# Minibinder design against a LuxR-family regulator

The target was a two-component transcriptional regulator of the LuxR family from Actinomycetes, possibly represented here by only part of the protein. Its binding site was a largely helical surface, against which the starting 63-residue minibinder laid two helices.

Target sequence: MTTLRIAAVDDHPALLAGLQLELARLEPSLEFVATAPTVPDLLFQLEGAVPPDVVLLDLRLGDGSRPAGNVAALLAAGSRVLVYTEGREHTPALEALQAGAQGVLLKDRPVATVAEALRAVAAGDTVPSAETAAALQVDETLTSHLSPQERRVLELYAGGMPARSVALRLGVTLETAKSYLKRIRAKYAALDRPAYTRMELYRRAVEDGVLAPLMPPATRGPED

Starting binder sequence: SEKEERRRILEAQKQVGAAIFREEYREIRAMGDGEEARELMRRLFDAAGDLMILLNRRLRALD

Predicted starting complex, target first:
Amino acid sequence: MTTLRIAAVDDHPALLAGLQLELARLEPSLEFVATAPTVPDLLFQLEGAVPPDVVLLDLRLGDGSRPAGNVAALLAAGSRVLVYTEGREHTPALEALQAGAQGVLLKDRPVATVAEALRAVAAGDTVPSAETAAALQVDETLTSHLSPQERRVLELYAGGMPARSVALRLGVTLETAKSYLKRIRAKYAALDRPAYTRMELYRRAVEDGVLAPLMPPATRGPED
Amino acid sequence: SEKEERRRILEAQKQVGAAIFREEYREIRAMGDGEEARELMRRLFDAAGDLMILLNRRLRALD
């Protein structure tokens, strides 16, 4: 397709309106399909629709959200992310890049520069930045204290298997599998590493290297 | 190669994480706009963001 679908998240709609008008005049191959003051609002507006190709994400949003969470949400919904921000806020921009944003663009750039960046990001290109090099310097230590059976239960459950299927795979009752999950959550809570939700539990499993190699969800075999 | 298999595993973990995100997002939106739903949404976004940072760091370490 020759037309790229663009959305933006910014709680200052007047700035976006100006950008929309200039892009429509100068770059007819770019179409704004939605704007919202927060990422949850954008996702709600776009529910059931084809996701935008690229989302312009402001770092200074009034909802107190973190850049990494916003980026992860937009990527999960199927869009690529370009940060579009007013200031040189190094740490928030770095967090966004670490989460998978493909570049950072200042709002003071000419419209032609914005259009070029949008096309590059839509094509899968990354905008080089000094922030990316700095973001690569981190140490990480695994800190899991789960028993072997707890690790096996976590591996299966966090990998997407319902608790009933975990029980069948391990030759235990559903009640026993649920008891393991309760103990797993309690152990993580005791470490101040909450794992109450499925996403939190999956994050902990990935952090601690509990997961065996997983096939993509589309290629996993059937399970109950 | 070993590096390519590790890359495949990490990319698959991103896809599983995205699927979990979409499912939980729908569930939380169905709860409405109350304080509990907002807190769960914040926790969902935080966990997803931290997961993406971790997975991207591991992918970069392969290069």

The binder initially covered a nonpolar patch around target Pro40, Ala76 and Ala99, and also reached the target stretches from Leu136 to Glu140 and from Tyr196 to Glu207. All structures and binding effects described here were computed, not measured. Each trial made mutations in the best binder so far, called the template.

## Helix 1 and the end of helix 2

Trial 1 made p.Ala18Met in helix 1, where the alanine rested against target Ala76. Next to the template, the variant was predicted to bind about equally well, and it was not kept. Met18 also reached target Leu75, apparently to little benefit.

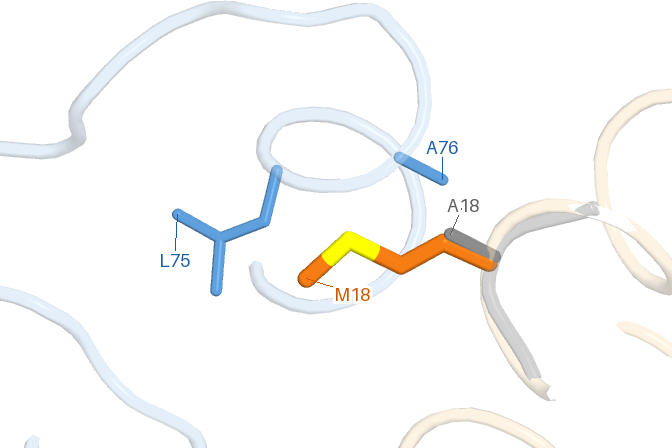
The p.Ala18Met site with target Leu75 and Ala76, showing the old side chain in gray, the new one in orange and target residues in blue. In every panel, a dashed line is a polar contact in that particular model; some don't hold up in repeat predictions, and the text doesn't count them.

Trial 2 combined p.Ala18Tyr, again beside target Ala76, with p.Arg58Tyr in helix 2. Arg58 had formed a salt bridge with target Glu140 and hydrogen bonds to the backbone of target Val206 and Glu207. Checked in silico, the pair looked like an upgrade and became the template. Tyr18 lay against target Leu75 and Ala76, Tyr58 had no stable contact, and binder Arg43 lost its salt bridge to target Glu200. The Tyr18 ring may have covered that nonpolar surface better than methionine, but neither mutation was tested alone.

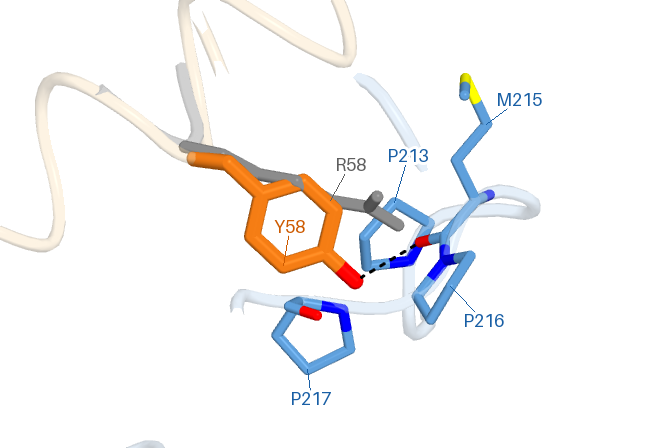
The p.Arg58Tyr site with target Pro213, Met215, Pro216 and Pro217, with the old binder overlaid on the new pose.

Trial 3 introduced p.Ile9Asn at a helix 1 position with no lasting target contact. The modelled interaction was essentially preserved, and the template stayed. The pose shifted, but Asn9 also remained free of the target, which probably explained the tolerance.

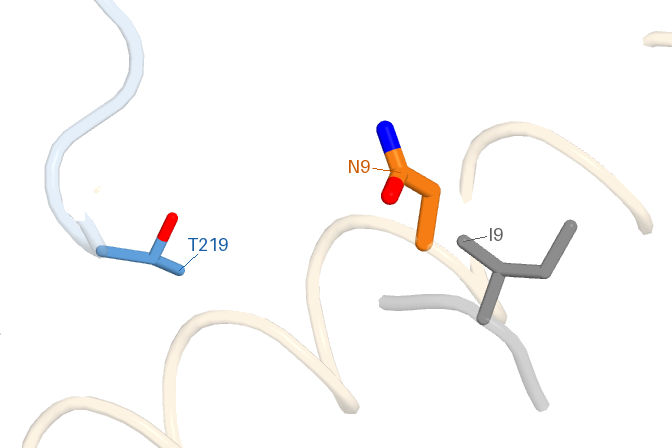
The p.Ile9Asn site with target Thr219.

Trial 4 paired p.Ala19Ser in helix 1 with the reversion p.Tyr58Arg; neither old residue had a stable target contact. The pair was expected to weaken binding and was dropped. Ser19 found no partner, while Arg58 regained its backbone hydrogen bonds to target Val206 and Glu207. Binder Arg43 again paired with target Glu200, and binder Phe45 touched target Asn70. These gains did not explain the decline.

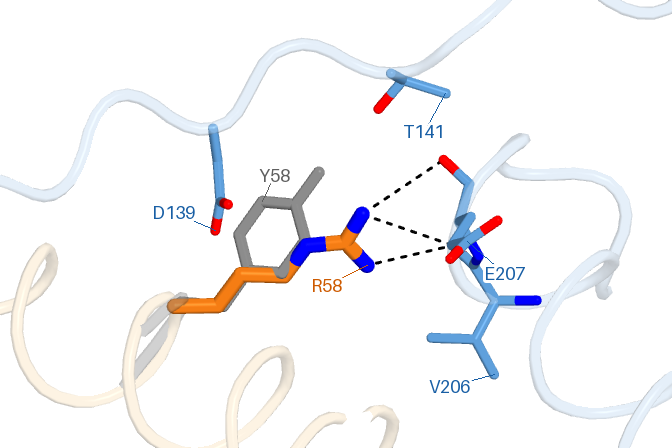
The p.Tyr58Arg site with target Asp139, Thr141, Val206 and Glu207.

Trial 5 joined p.Tyr58Arg to p.Arg57Trp, replacing an arginine that only grazed target Gly209. The variant showed poorer predicted binding and was set aside. Trp57 leaned on target Ala133, and the contacts regained in trial 4 returned. The shared reversion suggested that tyrosine suited position 58 better than arginine, although a second mutation was present each time.

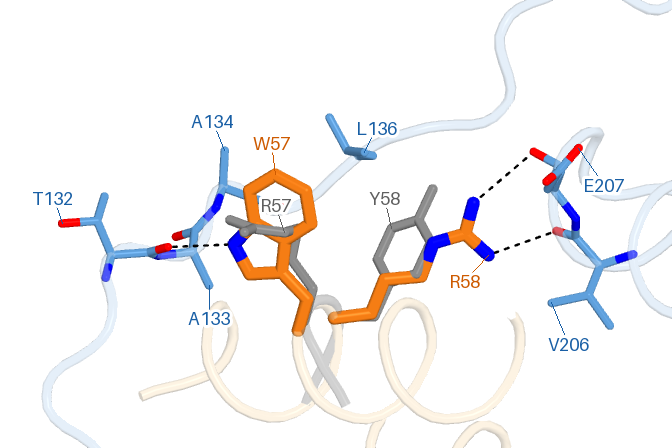
The p.Arg57Trp and p.Tyr58Arg sites with target Ala133, Leu136, Val206 and Glu207.

## Charged positions on both helices

Trial 6 made p.Asp46Gln and p.Arg57Lys in helix 2, where the old residues lightly brushed target Arg66 and Gly209, respectively. The computed affinity trailed far behind that of the template, which was retained. Lys57 lay against target Leu136 and hydrogen-bonded to its backbone. Gln46 still brushed target Arg66, but binder Asp50 lost its salt bridge to that arginine. Removing a negative charge nearby may have unsettled the pairing.

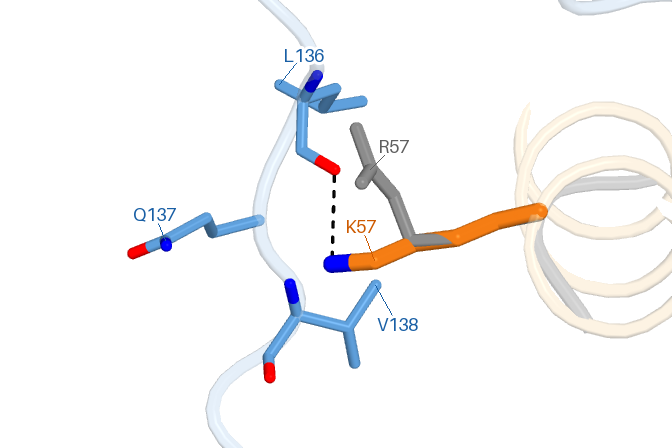
The p.Arg57Lys site with target Leu136, Gln137 and Val138.

Trial 7 reversed a charge with p.Arg6Glu, early in helix 1 and clear of the target. The variant was predicted to bind worse than the template and was discarded. Glu6 was also clear of the target, so direct contacts offered no explanation.

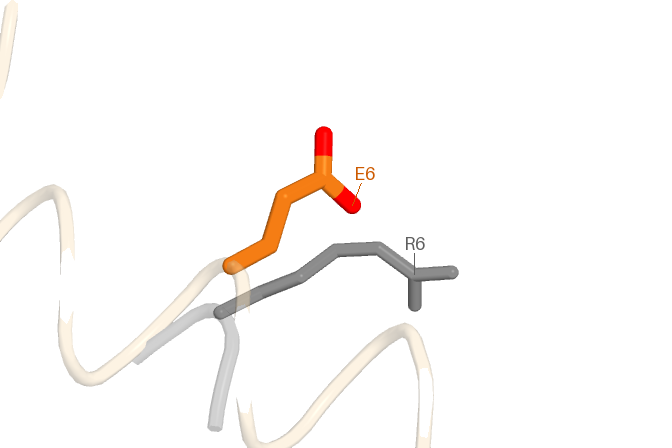
The p.Arg6Glu site, with no target residue near enough to draw.

## Helix 2 opposite target Ala72

Trial 8 combined p.Ala48Ser, at a residue just touching target Ala72, with p.Tyr58Trp, at one without a stable partner. In silico, this looked like a downgrade, and it was not adopted. Ser48 grazed target Ala72 and Met199, while Trp58 settled against target Val138 and Val206. A hydroxyl in nonpolar surroundings may have been costly, as may the loss of Tyr58.

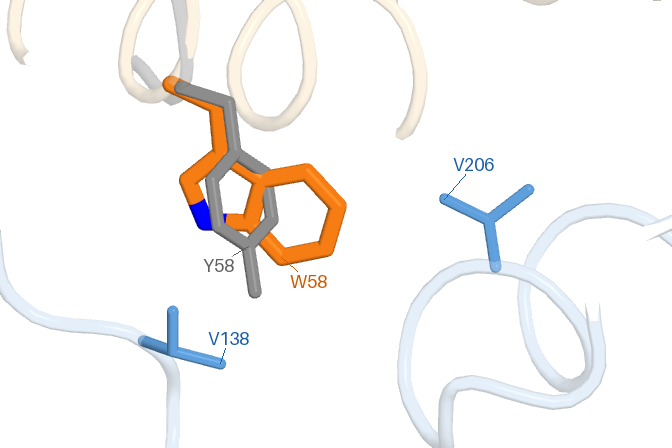
The p.Tyr58Trp site with target Val138 and Val206.

Trial 9 made p.Met52Asp and p.Tyr58Lys. Met52 had packed against target Ala72 and Ala99, while Tyr58 was unengaged. The modelled interaction was greatly weakened, and the template stayed. Asp52 kept only target Ala99, Lys58 skimmed target Asp139, and binder Arg43 regained its salt bridge to target Glu200. A likely cost was placing a carboxylate against alanines, which cannot compensate it for lost water.

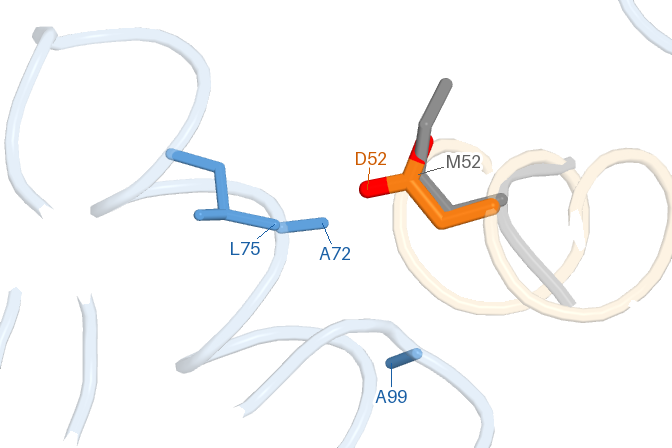
The p.Met52Asp site with target Ala72, Leu75 and Ala99.

## The middle of helix 1 and the nonpolar face of helix 2

Trial 10 introduced p.Ile20Met. Ile20 had touched target Arg198, Met199 and Tyr202 in the starting design, but had no stable contact in the template. The mutation was expected to improve binding and was carried forward. Met20 had no stable contact either, but the pose shifted and binder Arg29 gained a salt bridge to target Glu47, so the benefit was probably indirect.

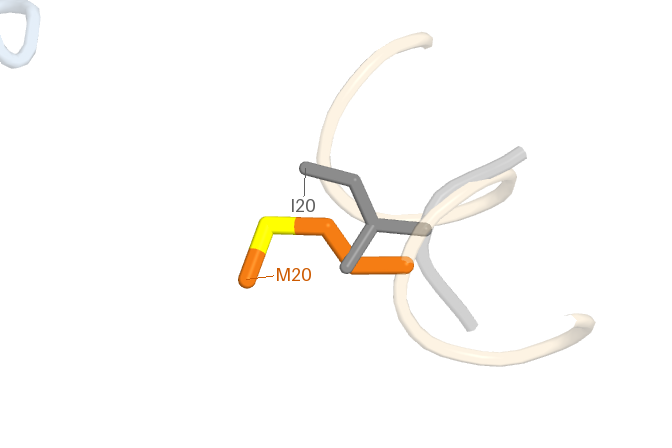
The p.Ile20Met site, with no target residue near enough to draw.

Trial 11 paired p.Gln13Tyr with p.Phe45Val. Gln13 grazed target Leu214, whereas Phe45 sat among target Val39, Pro40, Gly69 and Ala73. The variant showed far poorer predicted binding and was rejected. It could not be placed reliably on the target, leaving its contacts unknown. Valine was plausibly too small to replace the ring, though Tyr13 may have contributed.

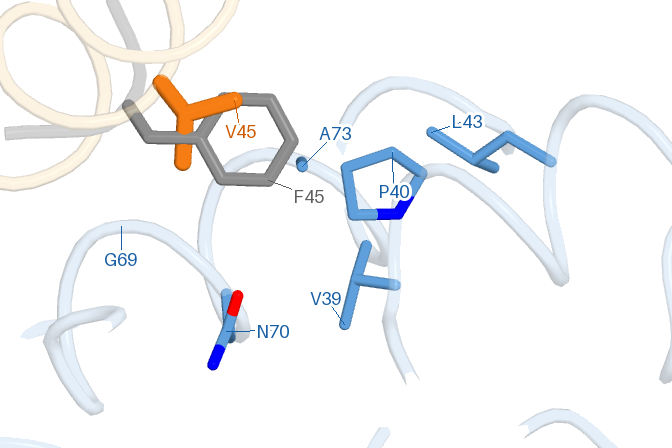
The p.Phe45Val site with target Val39, Pro40, Gly69 and Ala73.

Trial 12 made p.Gln13Trp, at the same position near target Leu214, and p.Ile53Phe, where isoleucine fitted against target Ala68, Gln98 and Ala99. The predicted affinity fell far short of the template's, and neither mutation was kept. Again, no dependable binding arrangement emerged. Phe53 may have been too bulky, or an aromatic residue at position 13 may have harmed both this variant and the previous one.

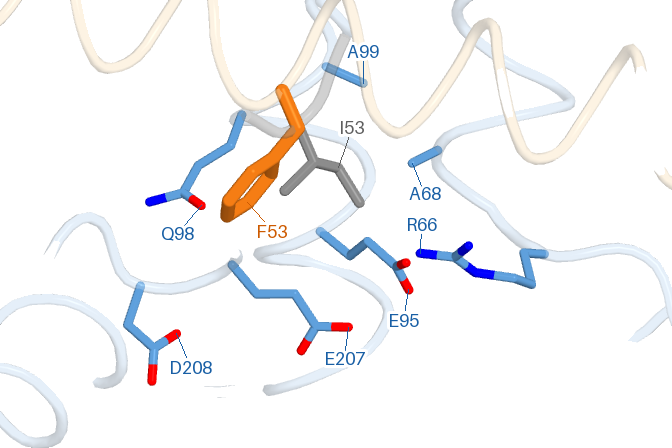
The p.Ile53Phe site with target Ala68, Glu95, Gln98 and Ala99.

## Around target Pro40, Phe44 and Arg66

Trial 13 combined p.Tyr25Phe in helix 1 with p.Met41Arg in helix 2. Tyr25 rested on target Leu43, and Met41 had no regular partner. Compared with the template, the variant was predicted to bind better, and it became the new template. In a shifted pose, Phe25 contacted target Leu43 and Phe44, and Arg41 lay against target Pro40. Losing the hydroxyl may have let the ring settle onto the nonpolar surface, and arginine's hydrocarbon stem could suit proline, but the contributions were not separated.

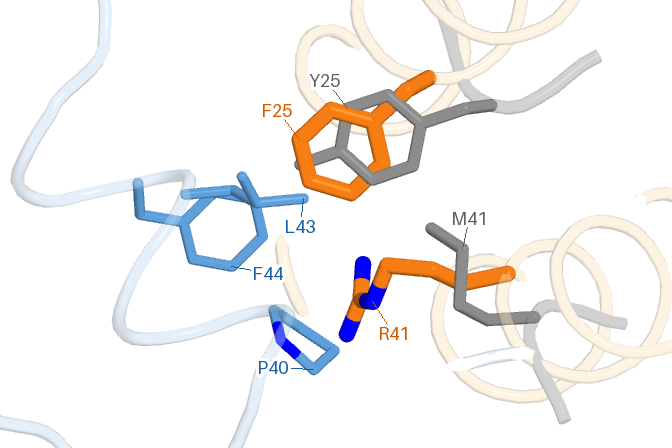
The p.Tyr25Phe and p.Met41Arg sites with target Pro40, Leu43 and Phe44.

Trial 14 made p.Phe25Tyr, at the ring touching target Leu43 and Phe44, and p.Asp46Gln, at the acid brushing target Arg66. The computational check pointed to a large downgrade, so the template stayed. Tyr25 lost target Phe44, while Gln46 remained marginally in touch with target Arg66. Both variants carrying Gln46 fared far worse, suggesting that the negative charge mattered despite its slight contact.

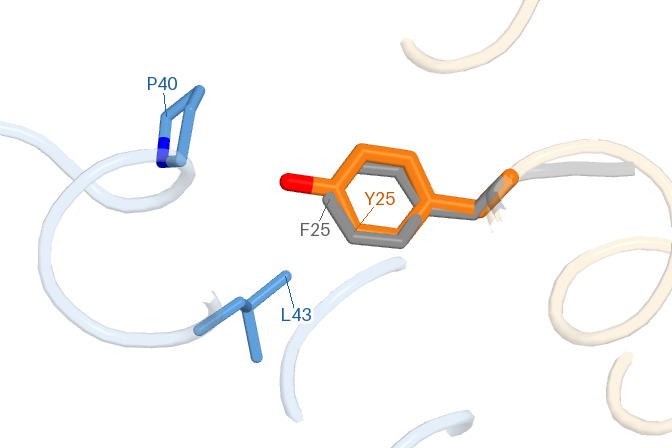
The p.Phe25Tyr site with target Pro40 and Leu43.

Trial 15 repeated p.Phe25Tyr with p.Arg57Asn, at an arginine that now had no stable target contact. The modelled interaction was weakened, and the variant was dropped. The pose shifted, Asn57 found no partner, and Tyr25 again kept target Leu43 but lost Phe44. That recurring loss supported a preference for phenylalanine without proving it.

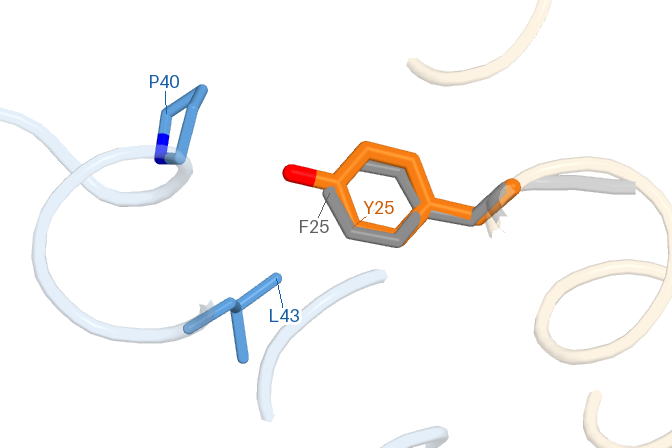
The p.Phe25Tyr site with target Pro40 and Leu43, with the old binder overlaid on the new pose.

Trial 16 introduced p.Phe25Trp and p.Phe45Glu. Phe25 covered target Leu43 and Phe44, and Phe45 covered target Val39, Pro40, Gly69 and Ala73. The pair was expected to weaken binding sharply and was not kept. The pose moved and Trp25 added target Pro40, which binder Arg41 lost, while Glu45 retained only target Gly69. Exchanging a well-packed ring for a charge was probably the main cost.

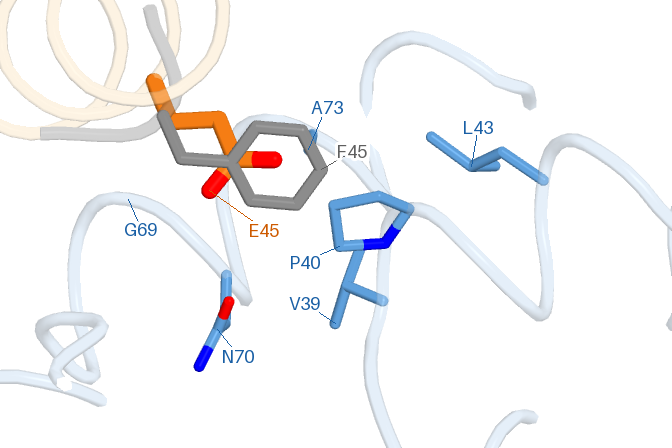
The p.Phe45Glu site with target Val39, Pro40, Gly69 and Ala73.

Trial 17 paired p.Arg41Phe, at the contact with target Pro40, with p.Asp50Glu, at the salt bridge to target Arg66. The computed affinity lagged far behind that of the template, which was retained. Phe41 touched target Phe44 instead of Pro40, and Glu50 kept the salt bridge. Losing the proline contact or lengthening the acid may have hurt, but the contacts did not clearly explain so large a drop.

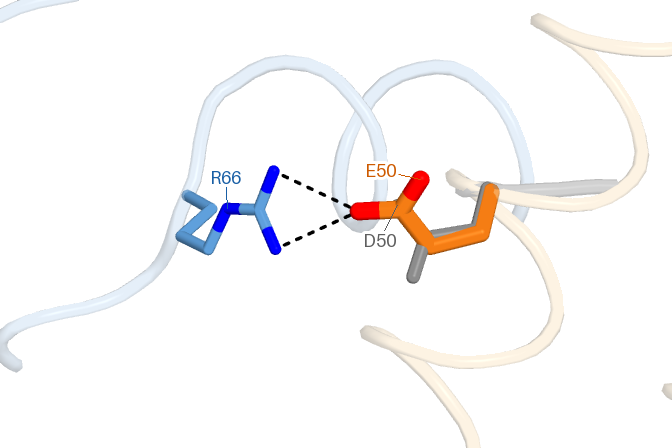
The p.Asp50Glu site with target Arg66.

## The interface as a whole

The best design came from trial 13 and carried p.Ala18Tyr, p.Ile20Met, p.Tyr25Phe, p.Met41Arg and p.Arg58Tyr. It was predicted to bind far better than the starting design, with a confidently modelled interface.

Final binder sequence: SEKEERRRILEAQKQVGYAMFREEFREIRAMGDGEEARELRRRLFDAAGDLMILLNRYLRALD

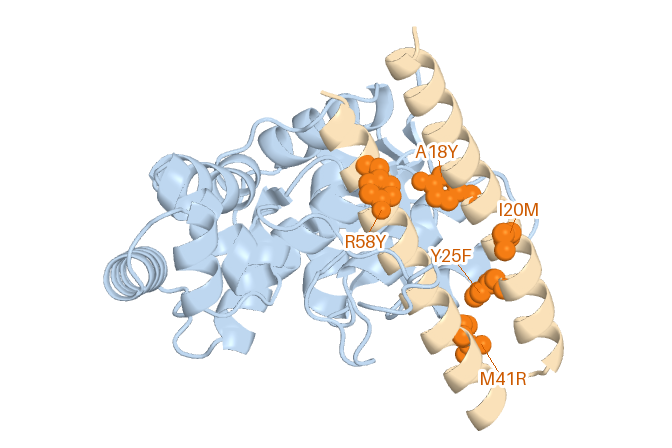
The final complex, with the target in pale blue, the binder in pale orange and side chains that differ from the start as orange spheres.

The predictions favored close coverage of the target's nonpolar patch, while the initial contacts around target Glu140 and Tyr202 dropped away. On helix 1, this meant aromatic side chains: Tyr18 on target Leu75 and Ala76, Phe21 on target Ala73 and Ala76, and Phe25 on target Leu43 and Phe44. On helix 2, it meant the Phe45 ring among target Val39, Pro40, Gly69 and Ala73, aliphatic Met52 and Ile53 around target Ala99, and the long Arg41 side chain on target Pro40.

Polar contacts bordered the patch. Binder Arg29 and Asp50 supplied opposite charges to target Glu47 and Arg66, respectively. Binder Arg22 hydrogen-bonded to the target backbone at Ala76, and binder Asn56 did so at Gln98 and Ala99. The predictions also favored binder Met20 and, less certainly, Asp46 and Tyr58, despite little or no direct contact.

The predictions disfavored variants with an acid at binder position 45 or 52, a small residue at 45, an aromatic at 13, 41 or 53, glutamine at 46 or glutamate at 50. Each of these cautions came from paired mutations, so individual effects remained inferences.